Scientist: A phenylalanine at the end of a target helix sits surrounded by binder side chains. The target is a Tubby C-terminal domain-containing protein from the PVC group: MSDTNETTTQATYSNQGQIAFYHANSKGSGAALRFEFKPPTGRRNGCFFMEMAQQKTPAIGAAKNRTAATFDWEHKATVKLSFMDVCETLAVLQQKQPSLGSNGKGLYHVNGEMDTLIGLRTNTEREGFTVGISRKDKQGNQIFKGHFLLSPTEAIGLEAIFSAALFYMAFGQSVAEAA

Our first parent, the design we edit, is this 74-residue minibinder: SERDERFADIFAASFRKHWKALKLSESEKARRVRRFFSSYGMDFRRIALERLRRLPGDAARFFRSLRRSDLGIS

Colleague: That is target Phe171, in a hydrophobic surface with Phe167 and Phe83. The structures here are computed, so every binding effect is a prediction, not a measurement.

Scientist: Claim: K23P+R32F+F36I is a better predicted binder than the parent. Agree or disagree?

Colleague: Disagree; it fares far worse. In binder helix 2, Arg32 hydrogen-bonds to the backbone of target Phe171 and Gly172, which a phenylalanine side chain cannot do. Proline may also strain the preceding loop, but the variant has no reliable placement to inspect.

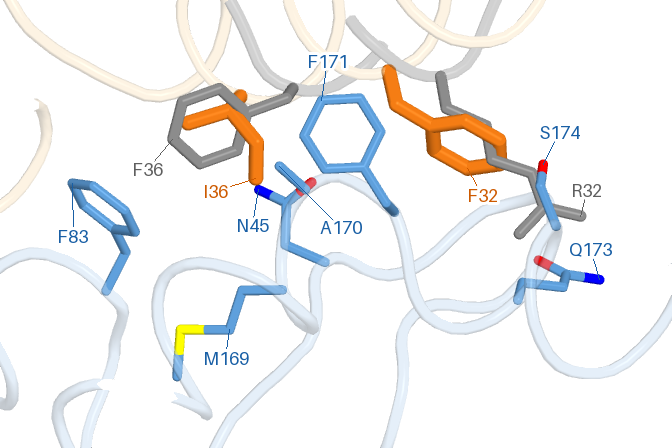
R32F+F36I near target Phe83 and Phe171, with old side chains gray, new ones orange and target residues blue. Throughout, dashed lines are the polar contacts of just the one model drawn; only those that persist from model to model count as bonds in the text.

Scientist: Does R6F+K23Q strengthen predicted binding?

Colleague: No, it gets far weaker. In binder helix 1, Arg6's hydrogen bond to target Gln97 gives way to a glancing contact with Ala91, and binder Ile10 leaves target Leu90, Ala91 and Lys96. The new glutamine makes no lasting contact.

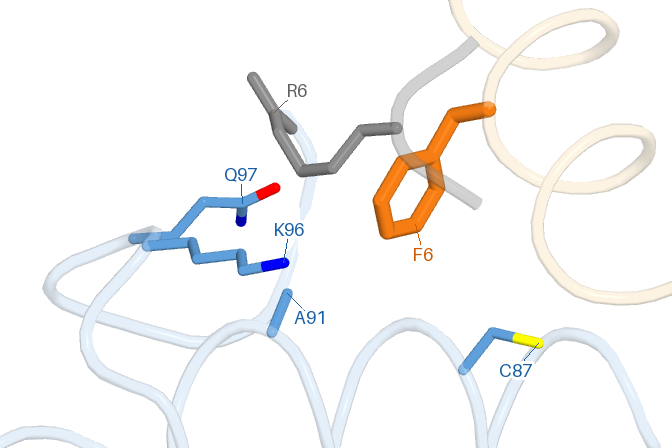
R6F near target Ala91 and Gln97.

Scientist: Would swapping to R3H+F11W+H18F, all in helix 1, improve our hit?

Colleague: No, a predicted setback. Tryptophan adds a hydrogen bond to target Leu166's backbone, and binder Phe18 keeps histidine's contacts. Losing binder Arg3's salt bridge to target Glu88 may outweigh the gain.

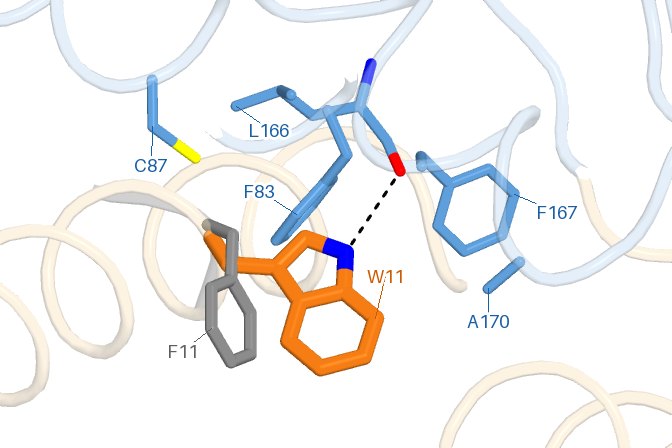
F11W near target Phe83 and Leu166.

Scientist: Claim: K23Q+F36Y binds better. Agree?

Colleague: Disagree; predicted binding is far worse. Tyrosine keeps binder Phe36's contacts with target Phe83 and Ala170, adding Asn45 and Met169. Burying its hydroxyl could be costly, but the loop edit may matter too.

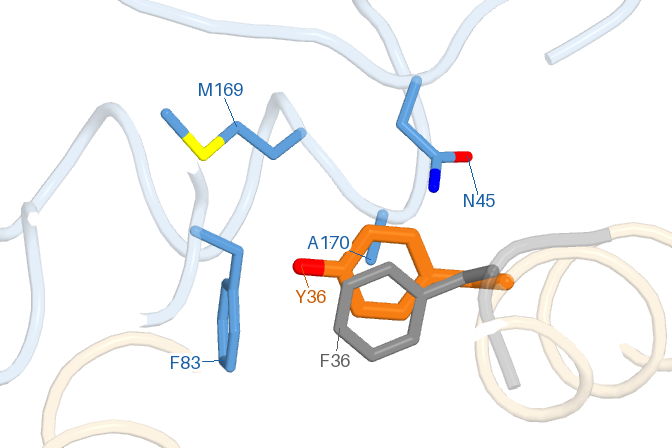
F36Y near target Asn45, Phe83 and Met169.

Scientist: Does R3S+R32F+F36R strengthen binding?

Colleague: No, it is predicted to be far weaker, with no dependable bound arrangement. Plausibly it suffers from removing two arginines that make polar contacts while putting a charge against hydrophobic target Phe83.

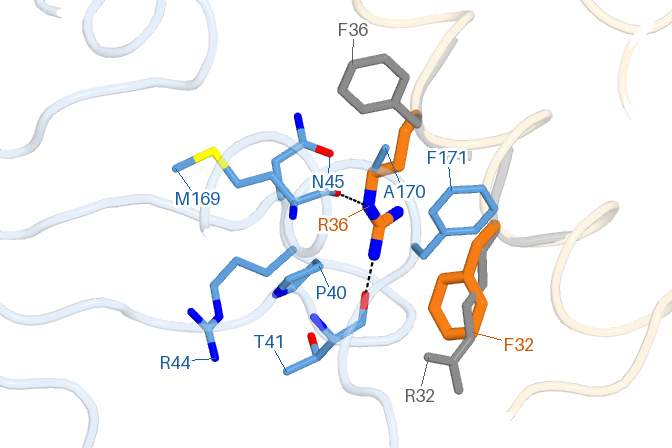
R32F+F36R near target Ala170 and Phe171.

Scientist: Would switching to F7L+H18F+L22R be an improvement?

Colleague: No, a large predicted setback. Both helix 1 replacements keep their partners, while the loop arginine trades target Phe171 for Tyr168 and a hydrogen bond to Gln173. Less hydrophobic coverage at binder positions 7 and 22 might contribute.

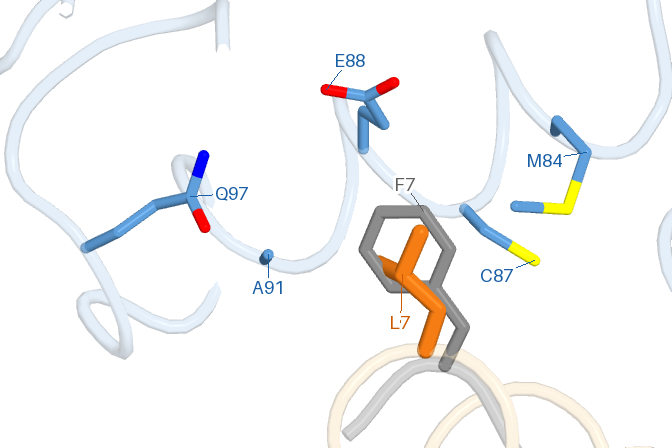
F7L near target Met84, Cys87 and Glu88.

Scientist: Claim: L22K+F36I beats the parent. Agree?

Colleague: Disagree; predicted binding is about equal. Binder Lys22 lets go of the target, but neighboring Ala21 reaches target Phe171, perhaps compensating. Isoleucine still covers target Phe83 and Ala170, suggesting that position can manage without a ring.

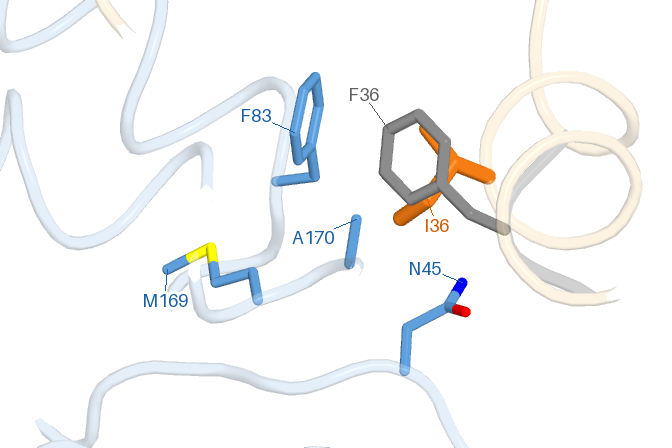
F36I near target Phe83 and Ala170.

Scientist: Does S14E+R35I+S39E strengthen predicted binding?

Colleague: No, it weakens greatly, and the binder shifts. Its Ser14, in helix 1, and Arg35, in helix 2, normally hydrogen-bond to the target backbone. Neither replacement does, which may loosen both helices, although binder Glu39 keeps the bond to target Asn45.

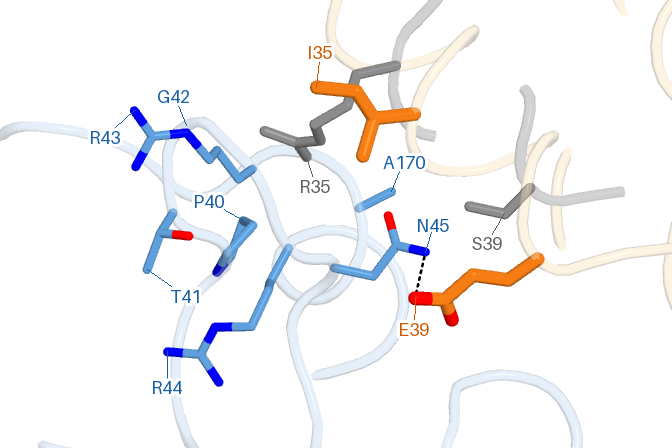
R35I+S39E near target Arg43, Asn45 and Ala170.

Scientist: Would adopting R3E+F11E+F36Y improve our hit?

Colleague: No, a major predicted setback. Binder Glu3 faces target Glu88, probably turning attraction into repulsion. Binder Glu11 loses target Leu166 and brings charge against Phe83, while the tyrosine keeps the old partners.

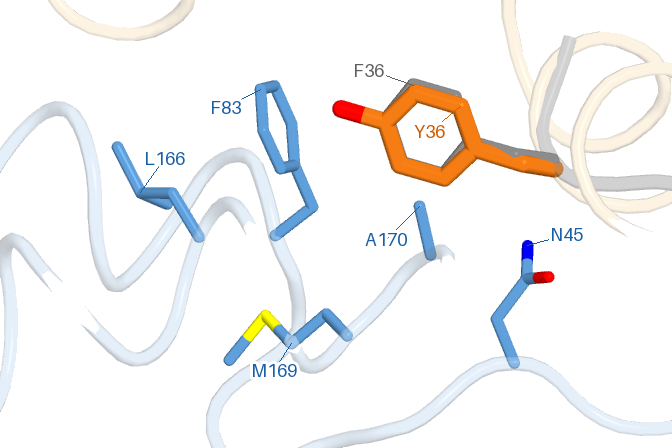
F36Y near target Phe83 and Ala170.

Scientist: Claim: F7Q+L22I+R32K is the better binder. Agree?

Colleague: Disagree; it is predicted to be far worse and cannot be placed reliably. Binder Phe7 lies against target Met84, Cys87 and Glu88, where polar glutamine may substitute poorly, though its effect isn't isolated.

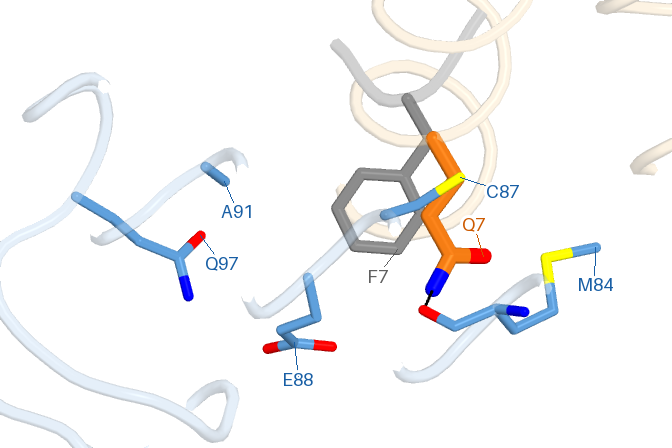
F7Q near target Met84, Cys87 and Glu88.

Scientist: Does F15L+R34K strengthen binding?

Colleague: Yes, predicted binding strengthens, and this becomes the parent. In binder helix 1, Leu15 keeps target Phe167 and Phe171 while ceding Ala170 to binder Phe11. Binder Phe44 also gains target Phe83. The smaller leucine may let neighbors settle, but the helix 2 lysine could contribute despite making no persistent contact.

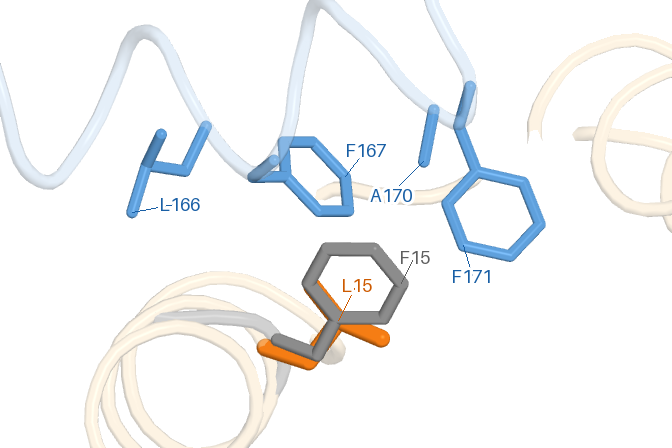
F15L near target Phe167, Ala170 and Phe171.

Scientist: Would swapping this parent for L22F+R31N+S39G help?

Colleague: No, a large predicted setback. The loop phenylalanine keeps leucine's partners, but the helix 2 edits remove hydrogen bonds to target Gln173 and Asn45. Binder Trp19 and Lys29 also lose target Phe171, and glycine may destabilize the helix.

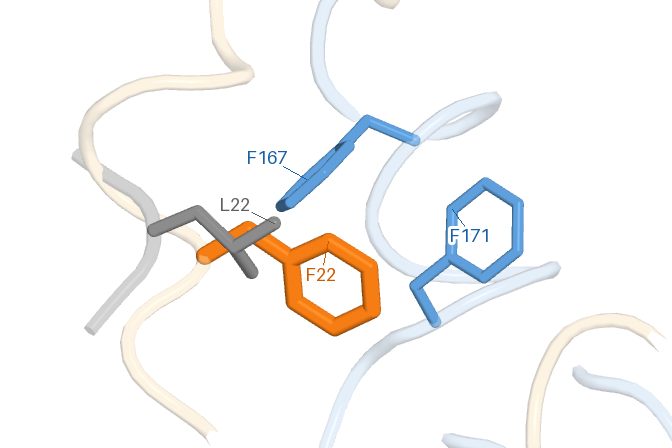
L22F near target Phe167 and Phe171.

Scientist: Claim: H18Q+R31L binds better. Agree?

Colleague: Disagree; the prediction is far worse. Glutamine keeps target Phe167 but loses Ala164, and leucine drops the bond to target Gln173. Binder Arg6 and Ile10 lose contacts too, suggesting helix 1 sits less well.

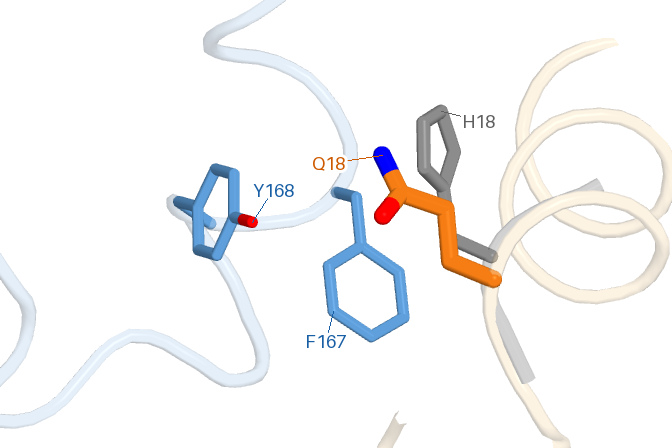
H18Q near target Phe167 and Tyr168, with the old binder overlaid on the new pose.

Scientist: Does V33L+F36L, in helix 2, strengthen predicted binding?

Colleague: No, it gets weaker. Binder Leu33 only grazes target Phe171, and binder Leu36 retains target Phe83 but loses Met169 and Ala170. Looser hydrophobic packing may outweigh new hydrogen bonds nearby.

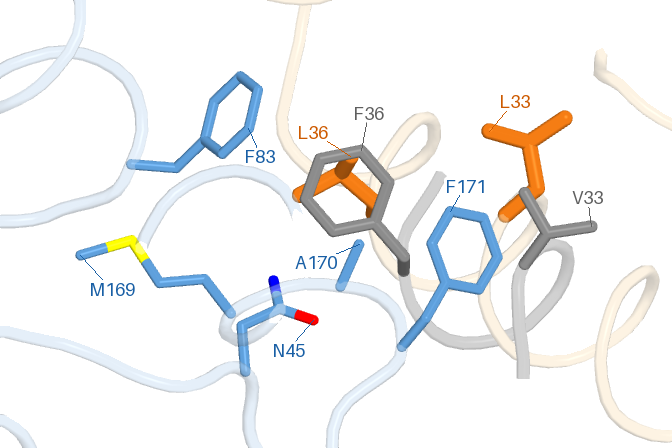
V33L+F36L near target Phe83, Ala170 and Phe171.

Scientist: Would moving to K29A+R32K+F36L improve our hit?

Colleague: No, a lateral change in the predictions. Binder Ala29 and Lys32 still touch target Phe171, and the lysine gains a salt bridge to target Glu177. This time the leucine holds both target Phe83 and Ala170. The bridge may offset contacts lost by binder Arg35.

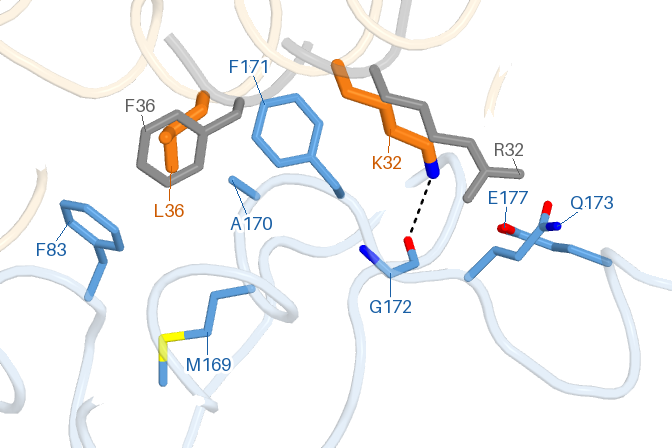
R32K+F36L near target Phe83, Phe171 and Glu177.

Scientist: Claim: R6H+Y40R outdoes the parent. Agree?

Colleague: Disagree; predicted binding is far worse, without a trustworthy bound structure. Binder Tyr40, in the loop after helix 2, rests on target Phe83 and Met84, probably poor company for a charge. Histidine may also fall short of target Gln97.

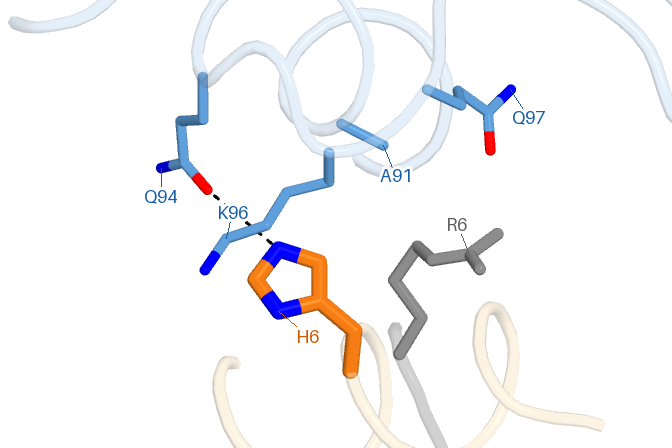
R6H near target Lys96 and Gln97.

Scientist: Does S14A+W19F, in helix 1, strengthen predicted binding?

Colleague: No, it gets far weaker. Alanine stays against the target but lacks serine's hydroxyl, which bonds to the backbone of target Ser163 and Phe167. That loss is a plausible cause, though the smaller ring against target Phe171 could also matter.

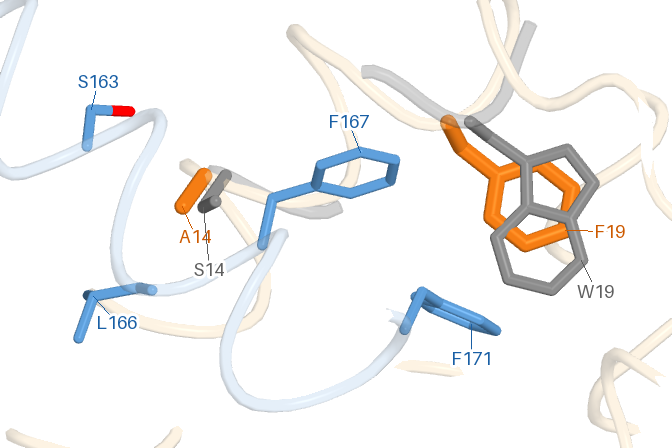
S14A+W19F near target Ser163, Phe167 and Phe171.

Scientist: Would swapping to V33L+Y40L+R54Q improve our hit?

Colleague: Yes, a predicted improvement, and the new parent. Binder Leu33 keeps valine's contact with target Phe171, while binder Leu40 keeps target Phe83 but loses Met84. Binder position 54, in helix 3, has no stable contact before or after. These contacts don't explain the gain.

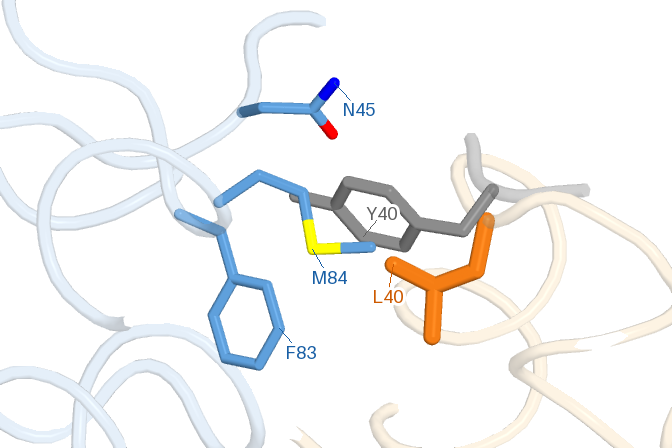
Y40L near target Phe83 and Met84.

Scientist: Which design is best overall?

Colleague: The one carrying F15L+V33L+R34K+Y40L+R54Q, predicted to bind far better than the start, with a confidently modelled interface: SERDERFADIFAASLRKHWKALKLSESEKARRLKRFFSSLGMDFRRIALERLRQLPGDAARFFRSLRRSDLGIS

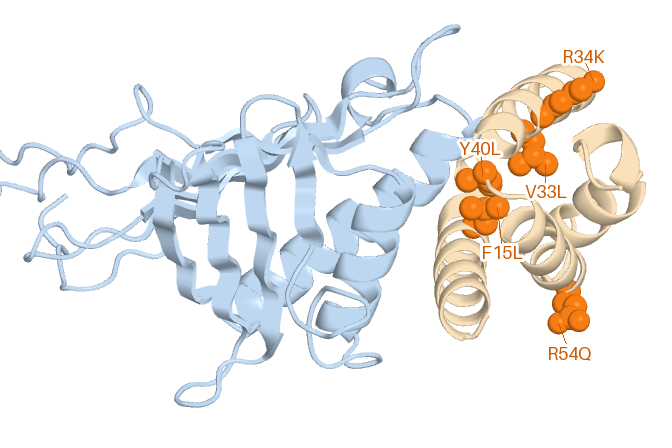
The final complex, with the target pale blue, the binder pale orange and changed side chains as orange spheres.

Scientist: What does this target want from a binder?

Colleague: The predictions favor broad hydrophobic coverage. Binder Leu15, Trp19, Leu22 and Leu33 surround target Phe171, while binder Phe7, Phe11, Phe36, Leu40 and Phe44 cover the patch around target Phe83 and Met84. Bigger isn't always better: leucine serves at binder positions 15 and 40, and position 36 tolerates leucine or isoleucine in some combinations.

They also favor keeping polar anchors: binder Arg3 and Arg6 for target Glu88 and Gln97, and, for the target backbone, a small hydroxyl at binder position 14 and long basic side chains at 32 and 35. They argue against charge at binder positions 11, 36 and 40, tyrosine at 36, an acid at 3, and replacing His18 or Lys23. Because every variant combines edits, each of these preferences remains an inference.